# A nanobody against the YlxR domain-containing protein of Candidatus Melainabacteria

## The covered surface

The binder, a nanobody, covers a patch of the target made of an exposed strand, the loops beside it and one helix residue. The patch is mixed: an aromatic side chain lies among small polar residues, with basic groups on either side. Both the poses and the rankings below are a model's predictions about the modelled interface; nothing here has been measured.

Target sequence: MVKITRVHNTRNILINPPSTYFGRSSYICYNKECVQNVIKRKKLPKSLKTEISQEIIEQIKNLTGIK

Starting nanobody: QVQLQESGGGLVQAGGSLRLSCAASGRTSSILEMGWFRQAPGKEREFVAAIKIASGGTNYADSVKGRFTISRDNAKNTVYLQMNSLKPEDTAVYYCAAEVLLTPHESDVYWGQGTQVTVSS

Here is the predicted structure of the unmutated complex.
């Protein structure tokens, strides 16, 4: 699973953060179909209650081998 | 739903010790990790220590390593922060936090009300 965290009381998004960062998190399986579906249906902004930059989207794609 | 209740704060002289407790209630089986944060007047809330509930793995801020120890009692759904060799800069409101799994794909953080620790020189 990839853990995507919005750090508490911020709009900072971290991917697989260390325990020093608590916040609202979403979990995505390491699977091309799962990641594409989450991105296409915009599940991350809804789950994390914040906008997700294209840079973060690209980092998630890179972790899972999606172009 | 998880509720957190901190206790154990107080006034102590520099060099002294205190033990904080945080009792969790509600959906405690969904707690993934618990930790302590602190906030001094005029400063932002900062990380102190955390413990993963299943593994017991711990992490500490550099400023407290060697002086503070986080531990857990899973039967009581309680975590403790043993604070030794206290310094005036440790003065803050200490908040318990718990990361709780809400669904198989989402978690969020719950906070206690805070307990005051005051270290006099």
């Amino acid at each position: 699973m990839v853990k995507i965290t919005r750090v508490h009381n911020t709009r900072n998004i971290l991917i697989n953060p260390p325990s020093t960062y608590f916040g609202r998190s979403s979990y995505i399986c390491y699977n091309k179909e799962c990641v594409q579906n989450v991105i296409k249906r915009k599940k991350l902004p809804k789950s994390l209650k914040t906008e997700i930059s294209q840079e973060i989207i690209e980092q998630i794609k890179n972790l899972t081998g999606i172009k | 739903q998880v509720q957190l209740q901190e206790s154990g704060g107080g006034l102590v002289q520099a060099g002294g010790s205190l033990r904080l407790s945080c009792a969790a209630s509600g959906r405690t089986s969904s707690i993934l990790e618990m930790g302590w944060f602190r906030q001094a007047p005029g400063k932002e809330r900062e990380f102190v220590a955390a413990i993963k509930i299943a593994s017991g793995g711990t992490n500490y801020a550099d400023s407290v390593k060697g002086r503070f120890t986080i531990s857990r009692d899973n039967a009581k759904n309680t975590v403790y922060l043993q604070m030794n060799s206290l310094k005036p800069e440790d003065t803050a409101v200490y908040y318990c936090a718990a990361e709780v799994l809400l669904t198989p794909h989402e978690s969020d953080v719950y906070w206690g009300q805070g307990t005051q620790v005051t270290v006099s020189s």

Residues are numbered sequentially along each chain. On the target, K3 and the stretch G23 to Y27 lie in strands, H8 and S19 to F22 in loops, and S47 in a helix. In the starting design, the binder's E33, F37, A50, A97 and V109 all pack against target F22. Binder E99 forms a salt bridge with K3, while E106 and D108 each form one with R24. The backbones of binder H105 and S107 hydrogen-bond with those of Y27 and S25, and framework residue W111 contacts H8.

## CDR3 along the strand, and the edge of CDR1

Trial 1 combines two CDR3 substitutions, E to S at position 106 and V to P at position 109. The pair ranks worse, so the starting design remains the parent. E106 has a salt bridge with R24 and both a hydrogen bond and packing at S47; S106 only grazes S25, S26 and Y27. V109 packs against H8, F22 and G23, whereas P109 rests on G23 and R24. Lost contact with S47 and F22 may contribute, but the pair does not show which substitution matters more.

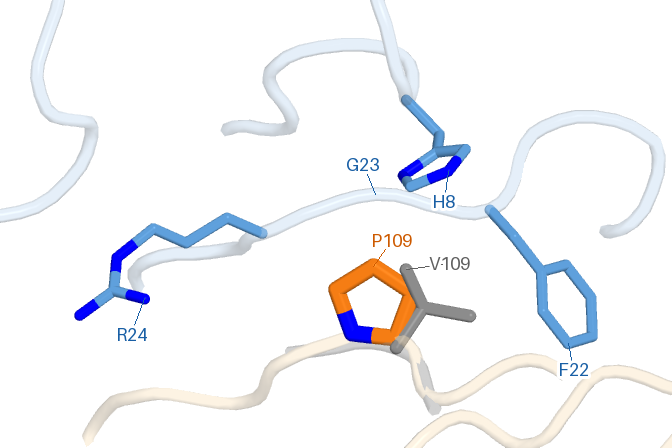
Close-up of V109P, with the old side chain in gray, the new one in orange and target residues H8, F22, G23 and R24 in blue. Dashes in these pictures mark polar contacts in a single prediction; the discussion ignores those that don't recur across predictions.

Trial 2 makes the substitution A to R at position 97, near the start of CDR3. Predicted binding is far weaker, and the parent is kept. A97 is a small residue packed against F22. The model gives no trustworthy placement for R97, so its contacts cannot explain the result. A plausible reason is that a long, charged side chain suits this spot beside an aromatic ring poorly.

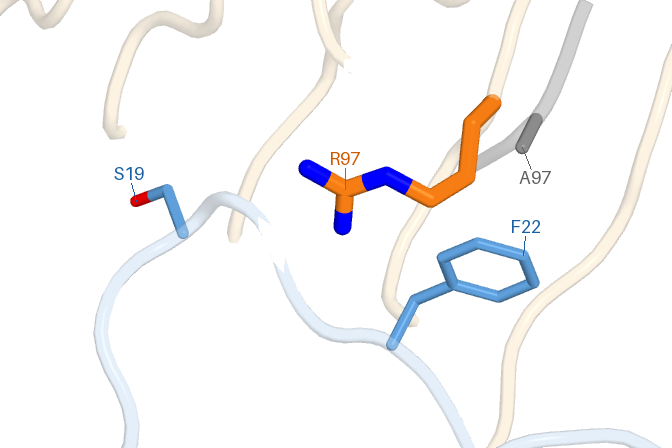
Close-up of A97R, with target residues S19 and F22.

Trial 3 changes P to Y at position 104, in the middle of CDR3. The predicted effect is neutral, and the parent does not change. P104 has no steady contact with the target; Y104 packs against M1, and the side chain of neighboring H105 gains a hydrogen bond to the backbone of Y27. These additions bring no predicted benefit, perhaps because the new contacts are peripheral.

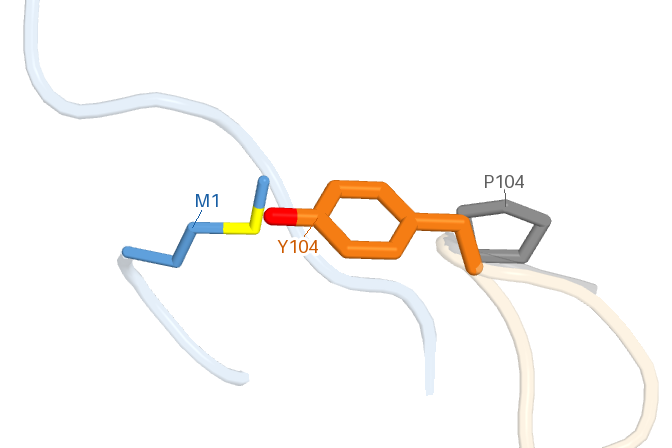
Close-up of P104Y, with target residue M1.

Trial 4 pairs L to V at position 32 in CDR1 with S to V at position 107 in CDR3. The double variant ranks worse and is not carried forward. L32 has only a marginal contact with Y27, which V32 lacks. S107 hydrogen-bonds to Y27 and packs on it, as well as pairing with S25 through the backbone; V107 keeps only the backbone pairing. E99 also exchanges its hydrogen bond to Y27 for packing on F22 and a hydrogen bond to the backbone of G23. Valine's side chain cannot hydrogen-bond, which may matter at position 107, though the two changes are not separated.

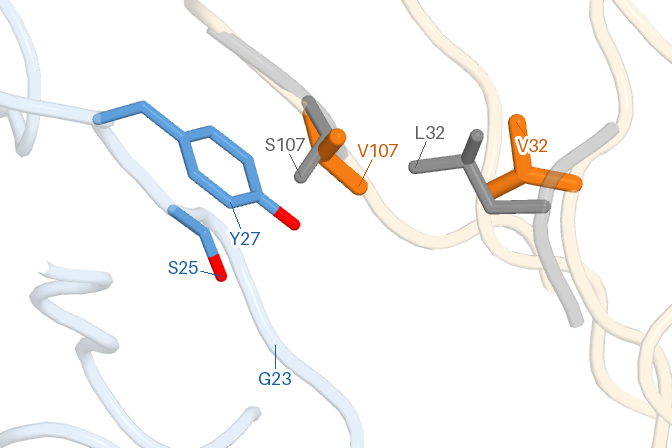
Close-up of S107V and L32V, with target residues G23, S25 and Y27.

Trial 5 replaces H with Y at position 105 in CDR3. This variant ranks level with the parent, which stays in place. Both residues pair with Y27 through the backbone, and Y105 adds packing against M1. The preserved backbone pairing may explain why the exchange is tolerated.

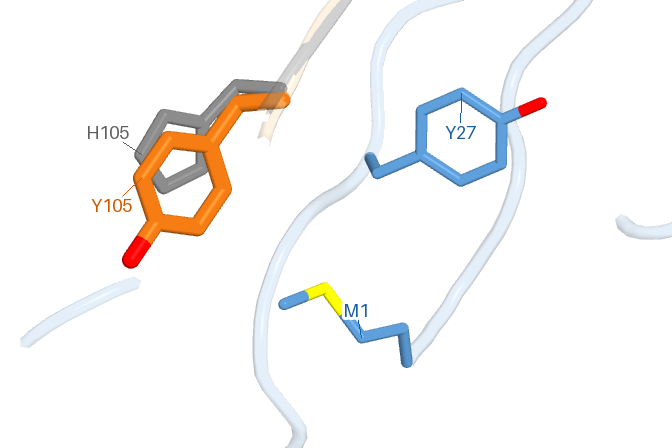
Close-up of H105Y, with target residues M1 and Y27.

## CDR1 and CDR2 around F22

Trial 6 joins M to V at position 34 in CDR1 with G to S at position 57 in CDR2. Predicted binding is stronger, and the double variant becomes the new parent. The contacts do not account for this: residue 34 only skims F22 before and after, and residue 57 has no steady contact in either form. Elsewhere, K52 even loses its hydrogen bond to S19, and V109 its packing on H8. The gain belongs to the pair, with no evidence for dividing it.

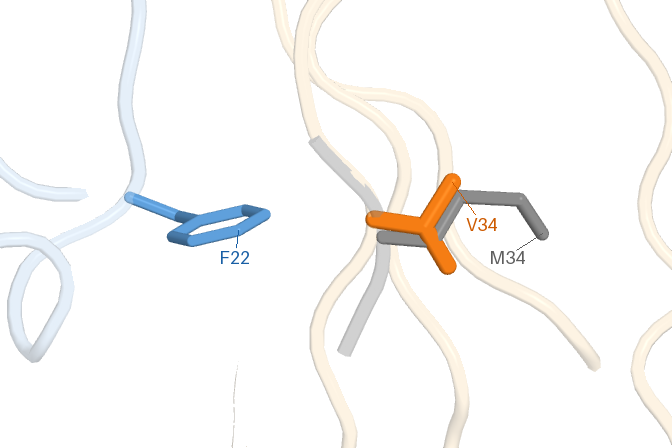
Close-up of M34V, with target residue F22.

Trial 7 substitutes G to W at position 35 in CDR1. The predicted effect is strongly negative, and the parent from trial 6 is retained. G35 scarcely reaches F22. W35 packs on it and hydrogen-bonds to the backbone of S19, and W111 gains contact with F22 as well. In exchange, E33, A50 and A97 all lose their packing on F22. The bulk of tryptophan probably crowds out these neighbors, at a cost its own contacts do not repay.

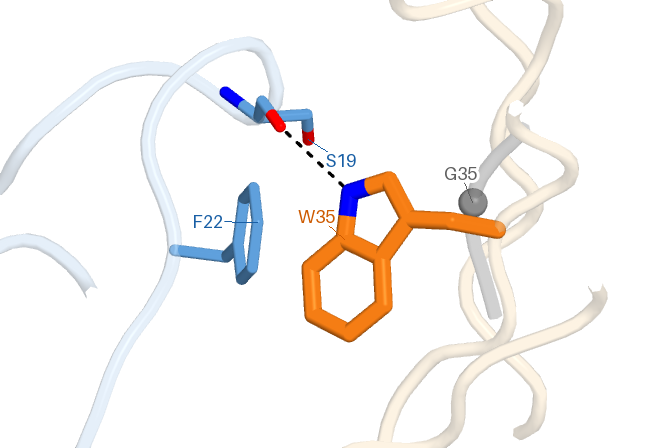
Close-up of G35W, with target residues S19 and F22.

Trial 8 makes two CDR1 substitutions together, E to M at position 33 and G to F at position 35. The pair ranks far worse, leaving the parent as it was. E33 hydrogen-bonds to S19 and packs on F22, but M33 only packs on S19. F35 now packs against F22, as does W111, while A50 loses that contact. Lost polarity at position 33 and added bulk at position 35 could both contribute; this trial cannot separate them.

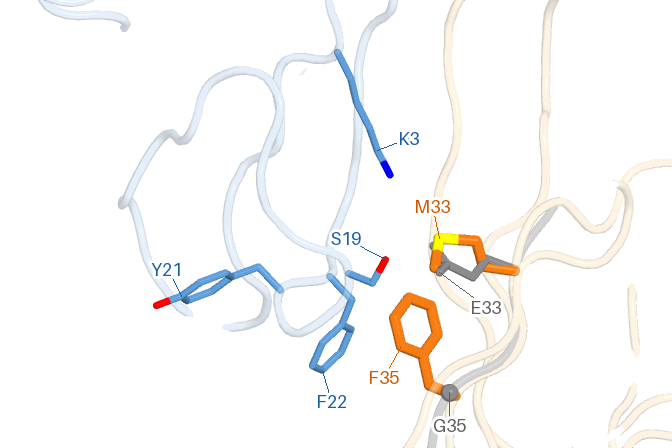
Close-up of E33M and G35F, with target residues K3, S19, Y21 and F22.

## The middle of CDR3, from position 102 to position 107

Trial 9 introduces L to P at position 102. Predicted binding is far weaker, and the substitution is dropped. L102 makes only slight contact with R24, so little is lost directly, and P102 has no reliable modelled placement. Proline restricts the backbone, so a disturbed loop shape is a possible cause, but the contacts cannot confirm it.

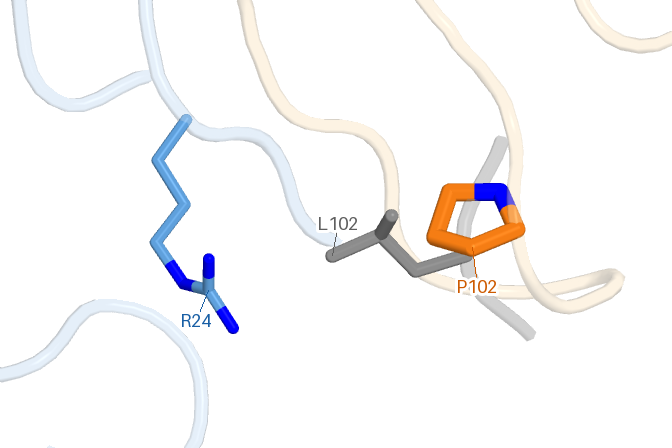
Close-up of L102P, with target residue R24.

Trial 10 tests S to N at position 107. It ranks far worse, and the parent stands. S107 pairs with S25 through the backbone. N107 keeps that pairing, packs on S25, and adds side-chain hydrogen bonds to S25, to its backbone and to Y27. Nearby, however, E99 loses its hydrogen bond to Y27 and E106 its packing on S47. The larger side chain may disturb these neighbors, although its own added bonds would not suggest so large a drop.

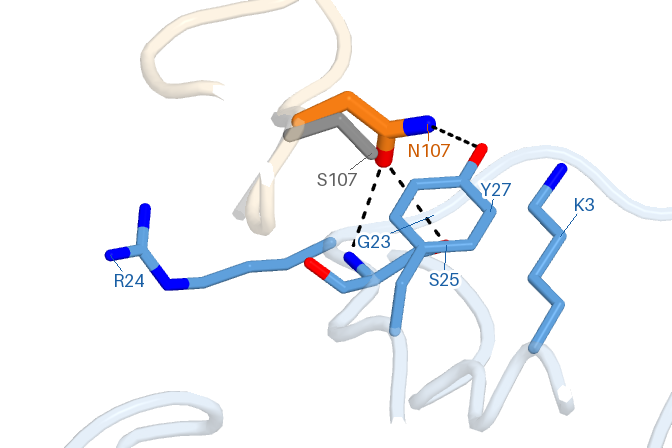
Close-up of S107N, with target residues K3, G23, R24, S25 and Y27.

Trial 11 replaces E with I at position 106. The variant ranks better and becomes the parent. E106 has a salt bridge with R24 along with a hydrogen bond and packing at S47; I106 keeps only the packing. S107 gains packing on Y27 and V109 on H8, while E99 loses its hydrogen bond to Y27. A nonpolar side chain may fit here because it holds its contact with S47 without burying a charge, and D108 still offers R24 an acidic partner.

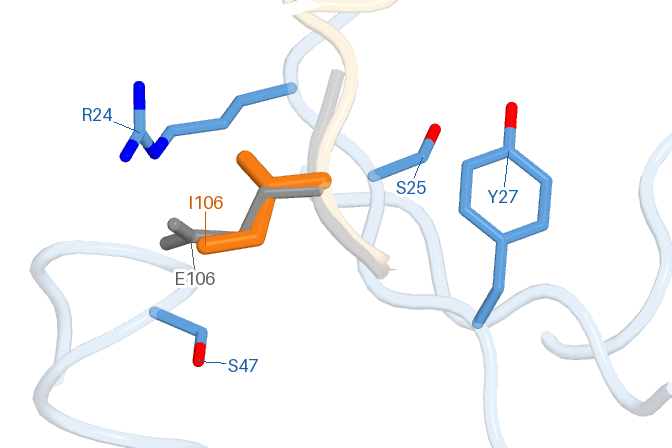
Close-up of E106I, with target residues R24, S25, Y27 and S47.

Trial 12 changes P to L at position 104. No predicted difference results, and the parent is unchanged. P104 just grazes Y27, and L104 has no steady contact. With so little contact to lose, indifference to the side chain here is unsurprising.

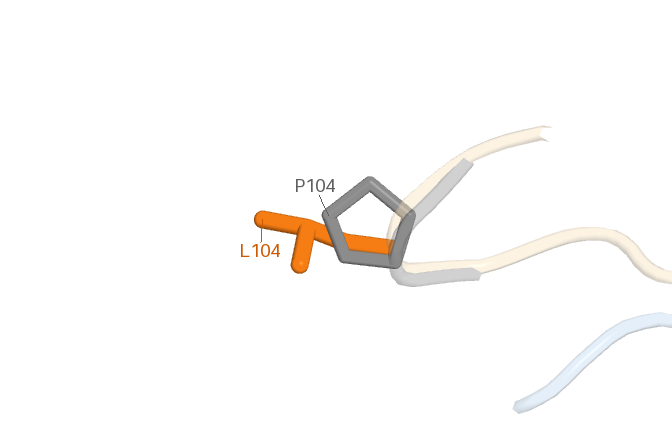
Close-up of P104L, with no target residue near enough to be drawn.

Trial 13 combines L to F at position 102 with I to L at position 106. The pair ranks about equal to the parent and is not adopted. L102 touches R24 only lightly, and F102 makes no steady contact. L106 packs on R24 as well as S47. E99 regains its hydrogen bond to Y27, but S107 loses its contacts with that residue and V109 its packing on H8. These gains and losses may roughly cancel.

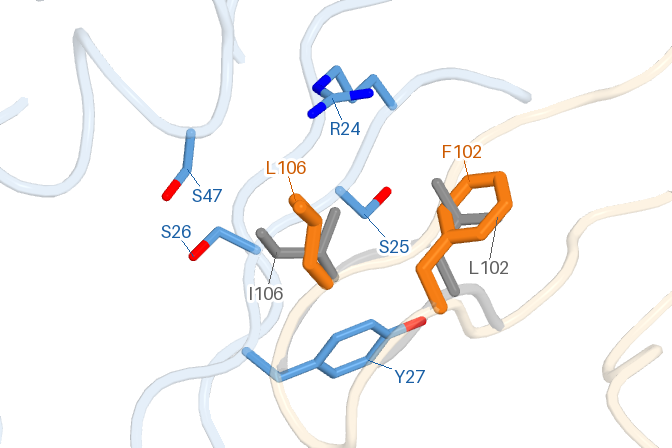
Close-up of I106L and L102F, with target residues R24, S25, S26, Y27 and S47.

## The end of CDR3 and its acidic residues

Trial 14 substitutes V to S at position 109. The predicted effect is positive, and this variant becomes the parent. V109 packs on H8, F22 and G23. S109 gives up H8, keeps the other two and gains a backbone-to-backbone hydrogen bond with G23. That added bond, made while contact with F22 is kept, is a likely reason.

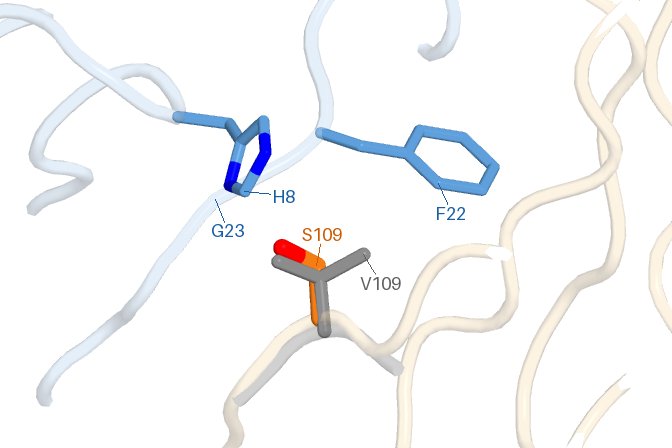
Close-up of V109S, with target residues H8, F22 and G23.

Trial 15 makes the substitution E to D at position 99. The ranking is essentially unchanged, so the parent remains. E99 and D99 alike form a salt bridge with K3 and pack on F22. Their shared negative charge probably explains the match, with the shorter side chain still reaching its partner.

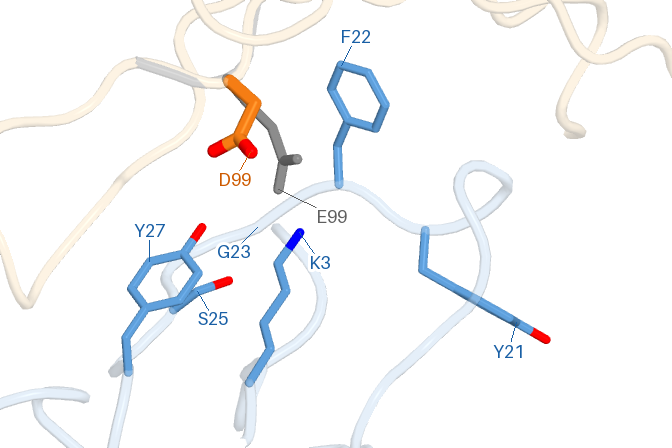
Close-up of E99D, with target residues K3, Y21, F22, G23, S25 and Y27.

Trial 16 takes I to L at position 106 on its own. It ranks on a par with the parent and is not carried forward. I106 packs on S47; L106 does the same and also reaches R24. The two side chains are similar in size and equally nonpolar, which likely makes them interchangeable here.

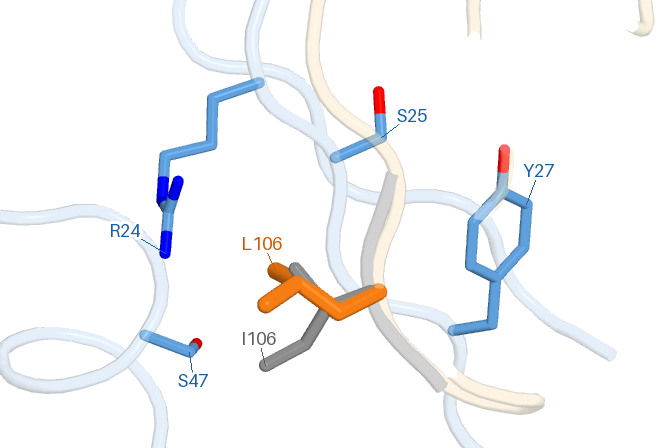
Close-up of I106L, with target residues R24, S25, Y27 and S47.

Trial 17 replaces both acids at once, E to L at position 99 and D to L at position 108. Predicted binding is far weaker, and the parent is kept. E99 has its salt bridge with K3 and packing on F22; D108 has a salt bridge with R24 and packs on it. Neither leucine is placed with confidence. Leucine cannot form a salt bridge, so losing charge opposite two basic residues is a reasonable explanation, though the shares of the two positions remain unknown.

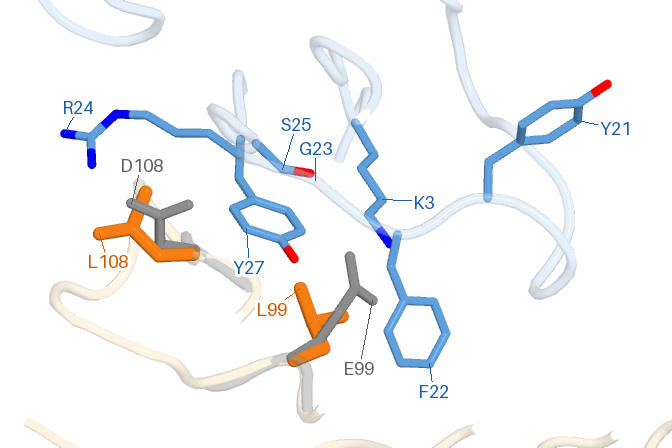
Close-up of E99L and D108L, with the variant laid onto the earlier design's pose and target residues K3, Y21, F22, G23, R24, S25 and Y27.

## The final interface and what the target wants

The overall best design is the parent left after trial 17. It carries M34V, G57S, E106I and V109S, and it ranks far better than the starting nanobody, with moderate confidence in its modelled interface.

Final nanobody: QVQLQESGGGLVQAGGSLRLSCAASGRTSSILEVGWFRQAPGKEREFVAAIKIASGSTNYADSVKGRFTISRDNAKNTVYLQMNSLKPEDTAVYYCAAEVLLTPHISDSYWGQGTQVTVSS

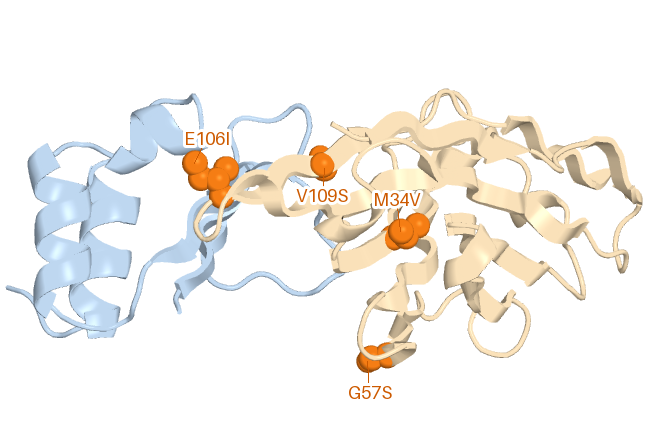
The whole final complex, with the target in pale blue, the binder in pale orange and the side chains that differ from the start as orange spheres.

The predictions favor a binder that surrounds F22 without crowding it. Position 97 wants a small residue such as alanine, not arginine. Position 35 favors glycine: tryptophan alone ranks far worse, and phenylalanine does so alongside a change at position 33. Glutamate at position 33 bonds to S19 and touches F22, but its own worth is not isolated.

The basic residues K3 and R24 call for acidic partners at positions 99 and 108. Glutamate and aspartate serve equally at position 99; removing both acids together is strongly disfavored. Not every acid near R24 helps, however. Position 106 prefers isoleucine or leucine, packed on S47, to glutamate.

Along the strand, serine is the best-supported choice at position 107, since asparagine ranks far worse and valine fails in a pair. Serine at position 109 is favored over valine, while proline there appears only in a losing pair. Positions 104 and 105 tolerate varied side chains and offer little leverage. At position 102, proline is best avoided. Finally, the gain from V34 and S57 is worth keeping as a pair, even though the contacts leave it unexplained.